Editing a minibinder against an alphaproteobacterial NAD(FAD)-dependent dehydrogenase

The binder covered a patch made of two loops, one rich in glycine, and neighbouring helices bearing prolines and methionines. The target was an NAD(FAD)-dependent dehydrogenase from Alphaproteobacteria, possibly just one domain of it.

Target sequence: MTQLKPVSDRLYVAGQIAPEDFAVAAEKGVHMVICNRPDGENPDQPTAQQMAHWAKEHGLSFVHIPVAGGQITPDAIARMEQALKEGWRDNGRVLAYCLSGMRSTALWAAAMVASKRQGVADVMSAAQMAGYDLTPLAPMLHMLEAQRPS

Starting binder, 88 residues: GLFREAFASGGDFDEVIRGLQEAARRIPDEADRYALMNLALYLKYDPEGRRRLQRELERIASLPPEEAAEEFDRWMREEFRKFKEKFP

Here is the predicted structure of the unmutated complex.
């Protein structure tokens, strides 16, 4: 059982999840799973297509937003914003995962700051409470906070 | 290579940062471009990142220019690898 770590009322992050974790996520009110791992990152990892199939078997939607280390792009941020907005409809919760949960947490933080939903201090504090140190990305997060909405 | 050009402006901290940011803009792959842009922000603004770059520039300052550029390129390739490893 992979540990699902809350970073807010509506989002869990985790390391690589297993097929068994979809039932647990559904029980916790998750409506959507987001995979932040590129396919082929580890030879033994399930593909995003396999994970999407298993999510569907549990009535969960699935979104693949691959992020390799340090590669948080405007496109990935925008896709994360859209996915979270969709997954939160009807009081849904979202589960985002990568290898350790670190990239999923970083992308969530970027999405919250870019959309003006939370400030940099708040997302960094929530990440730290979940066990993720976003300090290496603080300059990028502050840059996003200073930018105007596109 | 790529990082050698960033150093070509003479090893001044601010000029090197500008060179890295400019080099990143020329990377065709969007993911690699933004990874290097994020690393450049880290080296520019993060206290530990700044200290590591300053220390490296001081270390290579006494080398002949061509050797300094080669050392900087090697160091930056390693820094890029390390930065990506922060996000497992």
């Amino acid at each position: 059982m992979t540990q699902l770590k809350p970073v807010s009322d509506r989002l869990y992050v985790a390391g690589q999840i297993a097929p068994e974790d979809f039932a647990v996520a559904a029980e916790k009110g998750v409506h959507m799973v987001i995979c932040n791992r590129p396919d082929g990152e580890n030879p033994d990892q399930p593909t995003a297509q396999q994970m999407a199939h298993w999510a569907k078997e549990h009535g969960l939607s699935f979104v693949h937003i691959p992020v390799a280390g340090g590669q948080i792009t405007p496109d990935a941020i925008a896709r994360m914003e859209q996915a979270l907005k969709e997954g939160w409809r009807d009081n849904g919760r979202v589960l985002a995962y990568c290898l350790s949960g670190m990239r999923s947490t970083a992308l969530w933080a970027a999405a919250m700051v870019a959309s003006k939903r939370q400030g940099v201090a708040d997302v960094m504090s929530a990440a730290q409470m979940a066990g993720y140190d976003l300090t290496p990305l603080a300059p990028m997060l502050h840059m996003l906070e200073a930018q105007r909405p596109s | 290579g790529l990082f050698r050009e960033a150093f070509a402006s003479g090893g001044d901290f601010d000029e090197v940062i500008r060179g890295l940011q400019e080099a990143a803009r020329r990377i065709p792959d969007e993911a690699d471009r933004y990874a290097l842009m994020n690393l450049a922000l880290y080296l520019k603004y993060d206290p530990e990142g700044r200290r590591r770059l300053q220390r490296e520039l001081e270390r290579i300052a006494s080398l002949p220019p061509e050797e300094a550029a080669e050392e900087f390129d090697r160091w930056m390739r390693e820094e890029f690898r390390k930065f990506k490893e922060k996000f497992p």

Structures and outcomes alike were computed, not measured, with each effect coming from a comparison of predicted interfaces.

The binder's third helix ran from the target's Gly70 to Pro74 stretch across to Pro136, Pro139, Met140 and Met143. Its fifth helix and short tail reached the target's Gly69, Ser100, Met102 and Arg103, among others. Every edit below was to the binder, and each mutant was compared with the best design up to then, which I call the parent sequence.

The first mutant was Asp32Glu/Tyr34Phe/Pro88Leu. In the third helix, Asp32 had hydrogen bonded to target Gln71 and Tyr34 had rested on target Thr73 and Pro74, while the terminal Pro88 met target Ser100 and Met102. This was likely a far poorer binder than the parent sequence. It could not be placed reliably on the target, and with three contacts altered together, no single edit could be blamed.

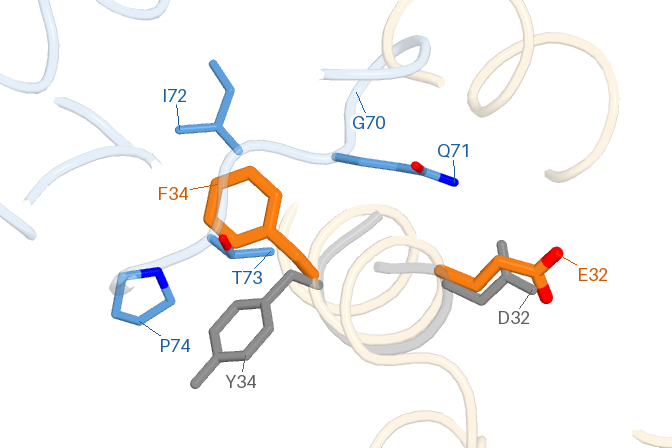
Tyr34Phe and Asp32Glu laid onto the parent's pose by target Gly70 to Pro74, with old side chains gray, new ones orange and target residues blue. In every panel, a dashed line is a polar contact in that particular model; the description keeps to bonds found in a majority of the models.

Ala31Asn changed a small third-helix residue that leaned against target Gln71. It left the predicted hold on the target about as it was. Asparagine touched the same glutamine without adding a hydrogen bond, which suggested room for a modest polar group but little reward for it here.

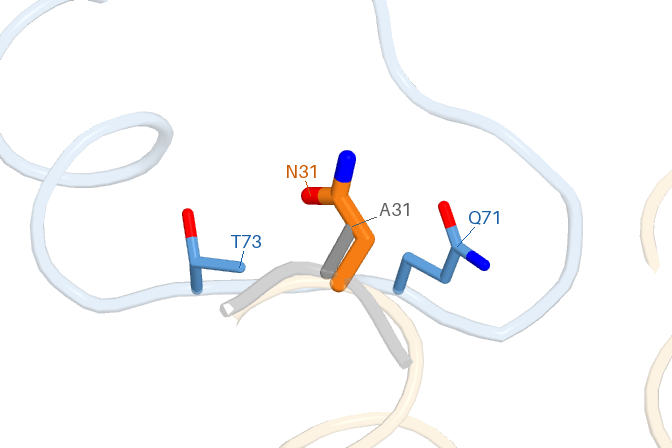
Ala31Asn beside target Gln71 and Thr73.

Ala31Asn/Phe87Met paired that edit with one in the tail. Phe87 had nestled among target Gly69, Gly70, Met102 and Leu137, with its backbone hydrogen bonded to target Arg103. Predicted binding dropped sharply, and no dependable pose emerged. Since Ala31Asn alone had been neutral, Phe87Met was the likely cause. Glycines leave their backbone exposed, and a flat ring can probably cover that better than a flexible chain.

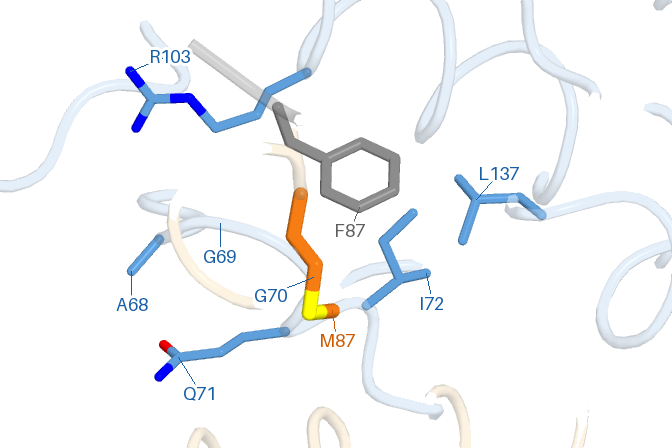
Phe87Met laid onto the parent's pose, near target Ala68 to Ile72, Arg103 and Leu137.

Ala31Asn/Tyr45Asp altered both ends of the third helix's contact face, where Ala31 met target Gln71 and Tyr45 met target Pro139. The result was likely a poorer binder than the parent sequence. Both new residues kept those partners, so the contacts did not explain the loss. The earlier neutral result for Ala31Asn pointed to Tyr45Asp, or to the pairing, in this particular background.

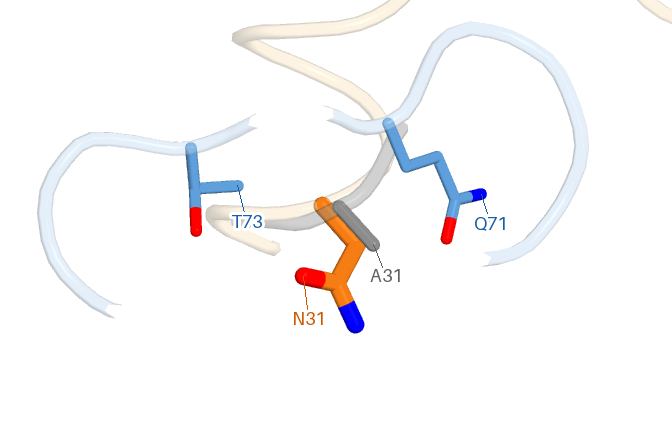
Ala31Asn from the double mutant, with target Gln71 and Thr73.

Pro88Gln replaced the last residue, which had lain against target Ser100 and Met102 and bonded to Ser100 through its backbone. The modelled grip stayed about the same. Glutamine gave up Met102 but touched target Leu99, and its backbone hydrogen bonded to target Leu99, Ser100 and Arg103. This looked like an even trade of nonpolar contact for polar ones.

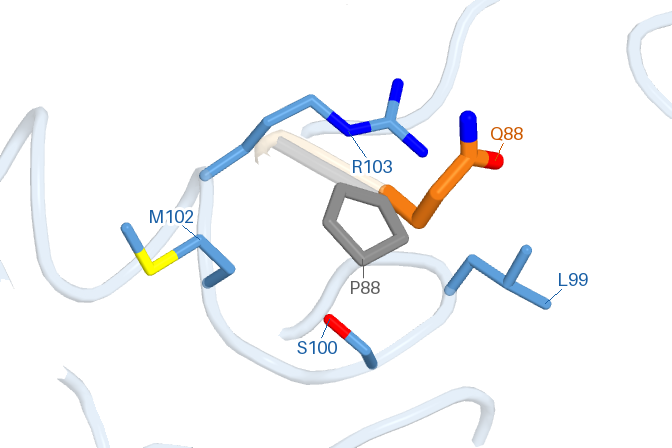
Pro88Gln with target Leu99, Ser100, Met102 and Arg103.

Phe87Trp enlarged the ring that sat between the target's glycine pair, Met102 and Leu137. Computed binding fell steeply, and the binder's position became uncertain. Being aromatic was evidently not enough. The likeliest reading was that the site fitted a phenyl ring closely and could not take the wider indole.

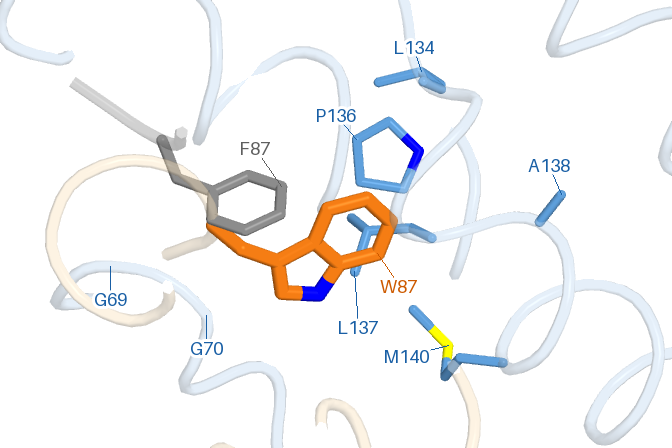
Phe87Trp laid onto the parent's pose, near target Gly69, Gly70, Pro136, Leu137 and Met140.

Tyr34Val/Pro88Val put valine in place of the ring on target Thr73 and Pro74 and the proline by target Ser100 and Met102. This was likely a much poorer binder than the parent sequence, with no trustworthy pose. Valine is short and branched near the backbone, so it might have suited neither spot, but the two effects could not be separated.

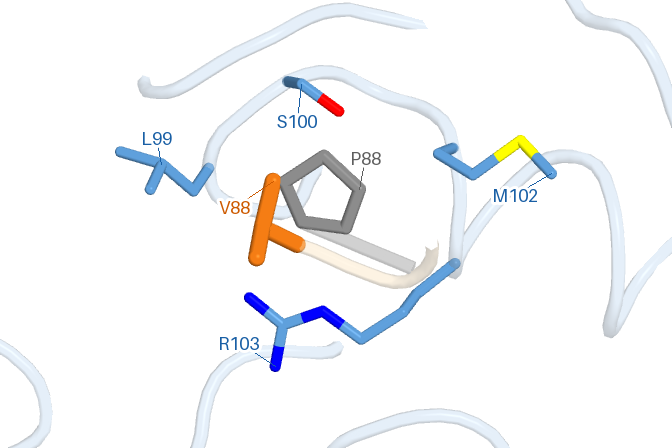
Pro88Val with target Leu99, Ser100, Met102 and Arg103.

Next came Asp32Glu/Asp46Ala/Ile60Leu. Asp32 had bonded to target Gln71, Asp46 in the loop after the third helix had only grazed target Thr135 and Pro139, and Ile60 in the fourth helix had no steady target contact. The predicted hold became tighter, and this became the parent sequence. Glu32 kept the hydrogen bond, Ala46 just brushed Pro139, and Leu60 stayed clear. A longer reach to the glutamine or one less charge near the proline might have helped, but no edit was tested alone. Glu32 was at least tolerable, which shifted suspicion in the first mutant toward its other two edits.

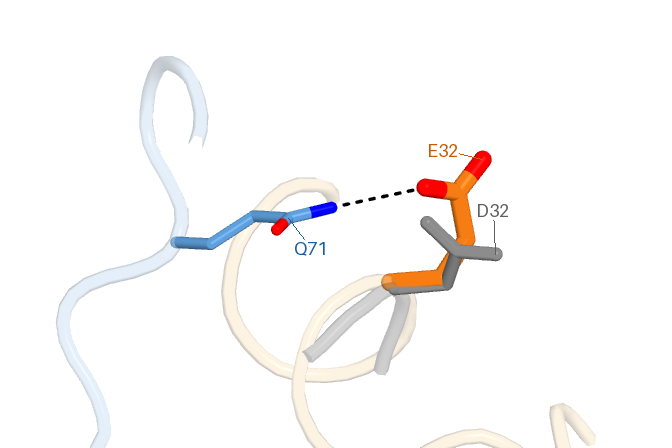
Asp32Glu beside target Gln71.

Leu41Met/Phe87Met changed two hydrophobic contacts. Leu41, in the third helix, had pressed against target Met140 and Met143, and Phe87 held its usual site, now also resting against target Arg103. Predicted binding dropped heavily, with no reliable placement. Phe87Met had already accompanied one such loss and could have accounted for this one, so little was learned about Met41.

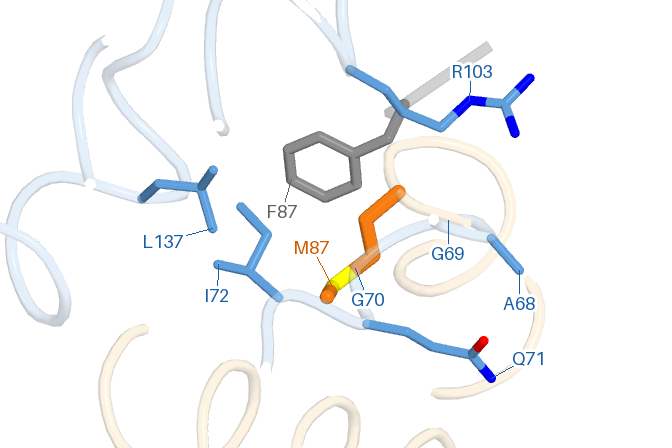
Phe87Met laid onto the parent's pose, with target Ala68 to Ile72, Arg103 and Leu137.

Ala31His put a ring where alanine had touched target Gln71. It was likely a poorer binder than the parent sequence. Histidine still met Gln71 and gained no partner. Its bulk may have been awkward where the smaller asparagine had fitted, though the contacts did not show why.

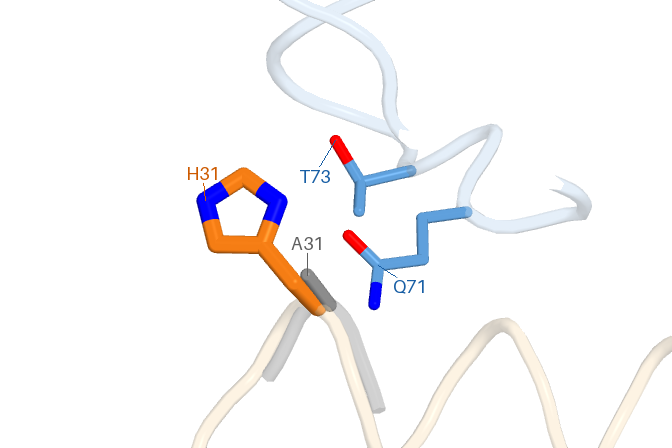
Ala31His beside target Gln71 and Thr73.

Tyr34Phe/Phe87Leu removed the hydroxyl from the ring on target Thr73 and Pro74, and swapped the ring against the target's glycine loop for a branched chain. The expected hold was far looser, and the pose was unresolved. Leucine kept the hydrophobic character but not the flat face, which fitted the other results at position 87. Tyr34Phe could also have contributed.

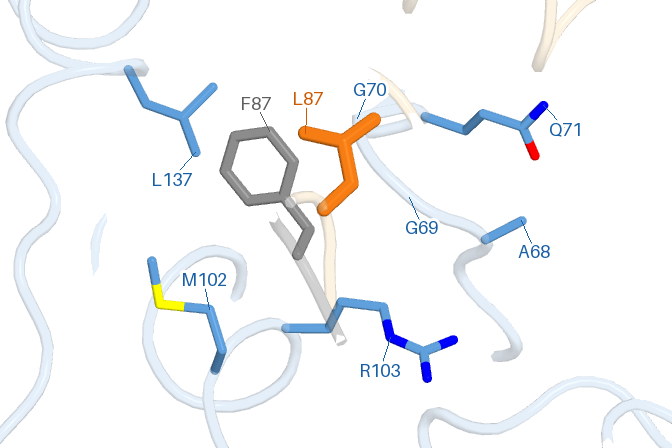
Phe87Leu laid onto the parent's pose, among target Ala68 to Gln71, Met102, Arg103 and Leu137.

Pro88Gly stripped the side chain from the residue lying on target Ser100 and Met102. Modelled binding fell a long way, and the binder had no convincing position. Since glutamine had been tolerated, proline itself was not essential. Glycine probably offered too little surface and too much freedom at the chain end, right beside Phe87.

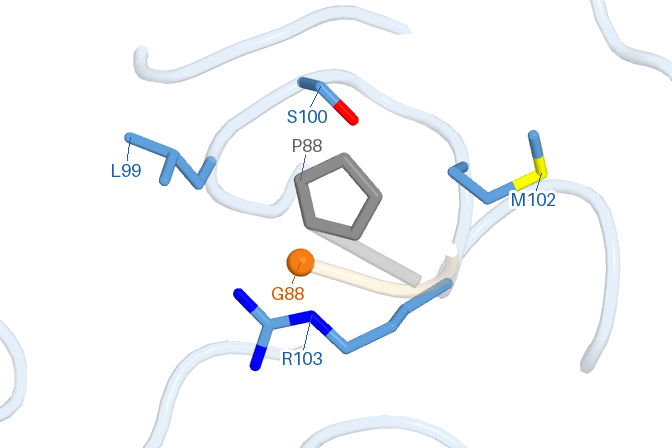
Pro88Gly with target Leu99, Ser100, Met102 and Arg103.

Phe87Asn brought a small amide to where the ring had met the target's glycines, Met102, Arg103 and Leu137. This was likely a far poorer binder than the parent sequence and could not be positioned with confidence. Asparagine presumably underfilled the site and put polar atoms against nonpolar side chains.

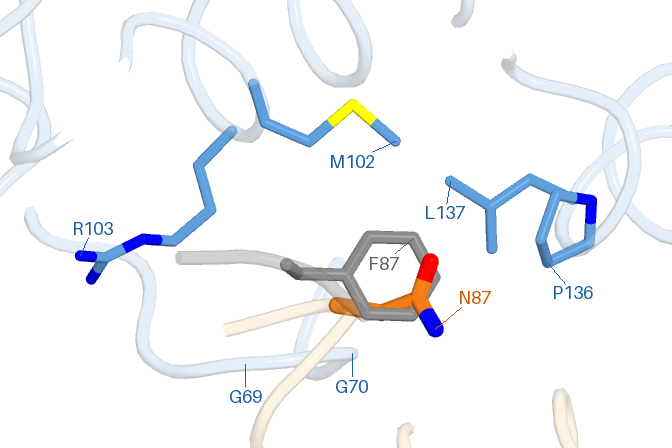
Phe87Asn laid onto the parent's pose, near target Gly69, Gly70, Met102, Arg103, Pro136 and Leu137.

Ala31Arg/Asn38Ser changed the alanine by target Gln71 and a mid-helix asparagine that had hydrogen bonded to the backbone of target Gly70 and touched target Met140. The predicted hold loosened greatly, leaving no credible pose. Serine may have been too short to reach the backbone, or arginine too large for position 31, and either would have sufficed.

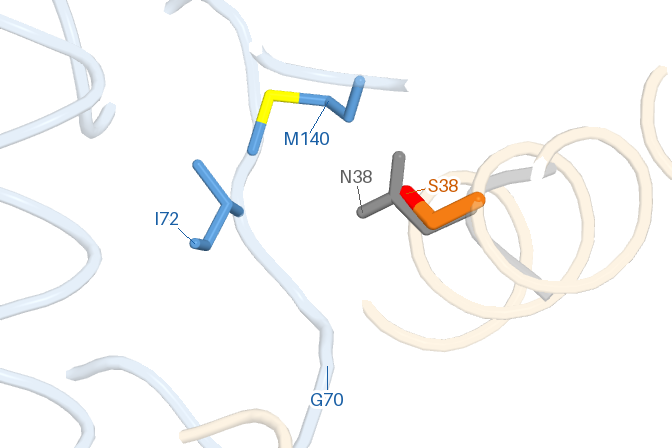
Asn38Ser laid onto the parent's pose, with target Gly70, Ile72 and Met140.

Ala35Arg/Ala46Val/Lys84His involved a third-helix alanine against target Gln71, the loop alanine skimming target Pro139, and a fifth-helix lysine on target Gly69. Computed binding dropped sharply. Yet Arg35 touched target Gly70 and Gln71, Val46 settled on Pro139, and His84 met target Ala68 and Gly69, hydrogen bonding to the latter's backbone. The added contacts did not explain the loss. Crowding of the glycine loop by arginine was one possibility, though it was not isolated.

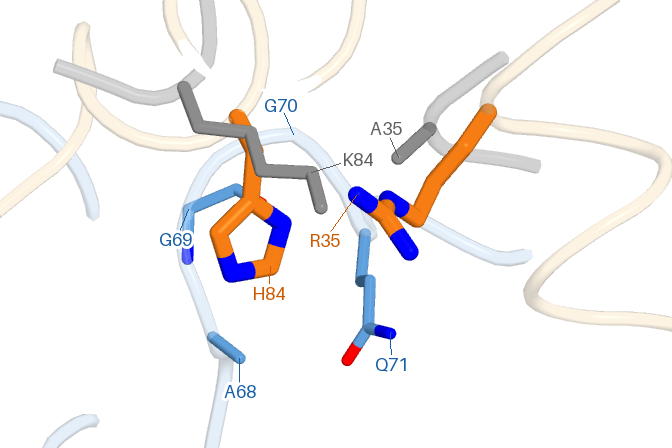
Ala35Arg and Lys84His along target Ala68 to Gln71.

Phe87Pro replaced the tail's aromatic residue, which had covered the target's glycine pair and bonded through its backbone to target Arg103. It was likely a much poorer binder than the parent sequence, again without a reliable pose. Proline probably could not fill the ring's space, and it would also have constrained the tail's backbone.

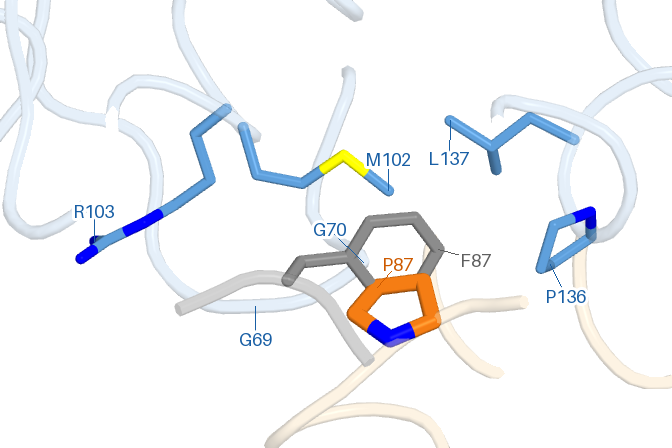
Phe87Pro laid onto the parent's pose, near target Gly69, Gly70, Met102, Arg103, Pro136 and Leu137.

Ala35Ser/Tyr42Leu edited two third-helix residues, the alanine on target Gln71 and a tyrosine on target Pro136. The modelled hold was looser. Ser35 still touched Gln71, while Leu42 reached both Pro136 and Pro139. Aromatic rings often stack well on proline, so leucine may have been a poorer match, but the added hydroxyl at position 35 could equally have been responsible.

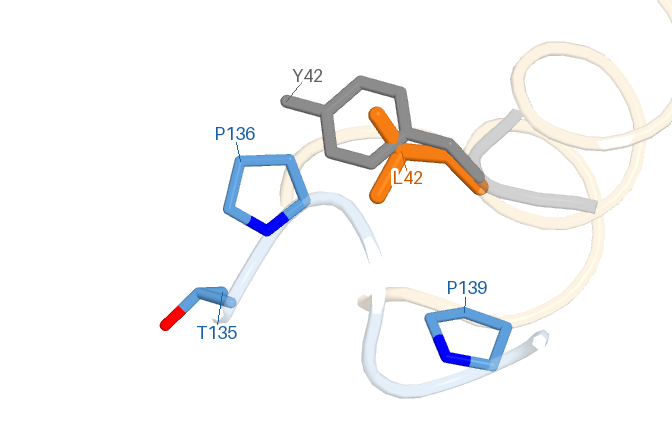
Tyr42Leu with target Thr135, Pro136 and Pro139.

Tyr45Asp, this time alone, replaced the ring lying on target Pro139. Predicted binding rose, and the mutant became the parent sequence. Asp45 kept the Pro139 contact, and the binder's Ala46 now rested properly against that proline too. The smaller side chain may have let the helix end sit closer. The earlier mutant containing this edit had carried Asn31 and still had Asp46, so adjacent negative charges might have explained its different result, though that was not tested.

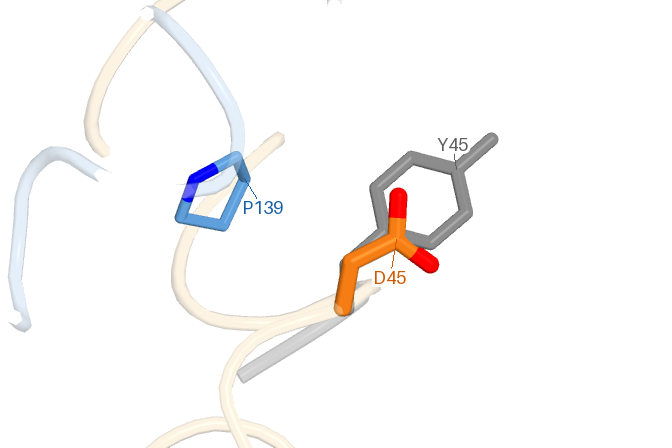
Tyr45Asp beside target Pro139.

Ala31Asn/Ala35Gly changed two alanines one helical turn apart, both touching target Gln71. This was likely a far better binder than the parent sequence, and both edits were kept. Asn31 stayed against Gln71, while Gly35 only skimmed target Gly70 and Gln71. The binder's Asn38 gained a hydrogen bond to the backbone of target Ile72, alongside its bond to Gly70. Losing the methyl group plausibly let the helix approach the loop, consistent with the losses in mutants carrying serine or arginine there. Still, Gly35 was never tried alone, and Asn31 had been neutral only in an older background, so the credit belonged to the pair.

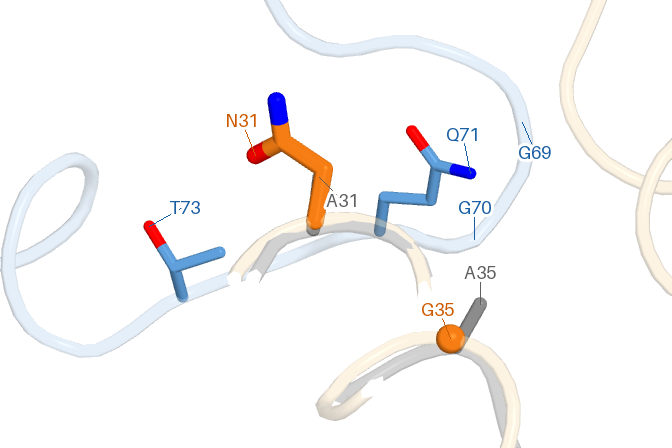
Ala31Asn and Ala35Gly with target Gly69, Gly70, Gln71 and Thr73.

That last mutant was the best overall, carrying Ala31Asn/Asp32Glu/Ala35Gly/Tyr45Asp/Asp46Ala/Ile60Leu. It was predicted to bind far better than the starting design, and its interface was modelled with confidence.

Final binder: GLFREAFASGGDFDEVIRGLQEAARRIPDENERYGLMNLALYLKDAPEGRRRLQRELERLASLPPEEAAEEFDRWMREEFRKFKEKFP

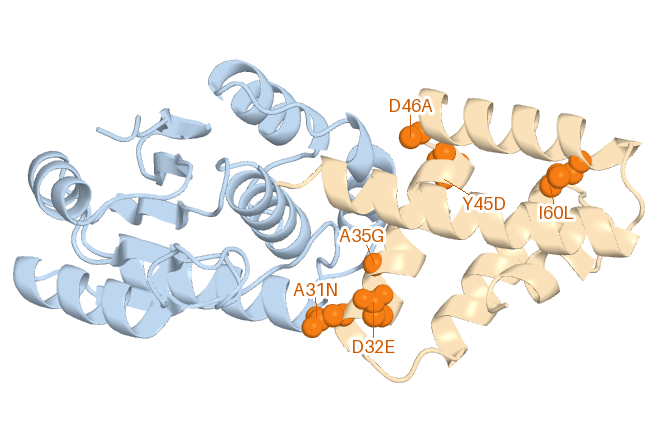
The final complex, with the target pale blue, the binder pale orange and side chains that differ from the start as orange spheres.

Above all, the predictions favored phenylalanine at binder position 87, against the target's glycine pair, Met102, Arg103 and Leu137. Every mutant that replaced it, whether with a larger, smaller, aliphatic or polar residue, fared far worse. Next to it, proline or glutamine served at position 88, whereas glycine did not.

Along the target's Gly70 to Ile72 loop, the predictions favored a close-fitting helix, with Asn31 and Gly35 together, Glu32 bonding to target Gln71, and Asn38 bonding to the target backbone. Bulky residues at 31 or 35 appeared only in mutants that lost ground. Near target Pro139, the preference was for the compact Asp45 with Ala46 beside it.

The best design also retained Tyr34 and Tyr42 on target prolines, Leu41 on the target's methionine pair and Lys84 on target Gly69. These, like Asn38, were only ever changed alongside other residues, so the case for keeping them was less direct. Overall, the predictions favored preserving the hydrophobic anchors and leaving room for the helix to reach the target's exposed backbone, rather than adding bulk for extra contacts.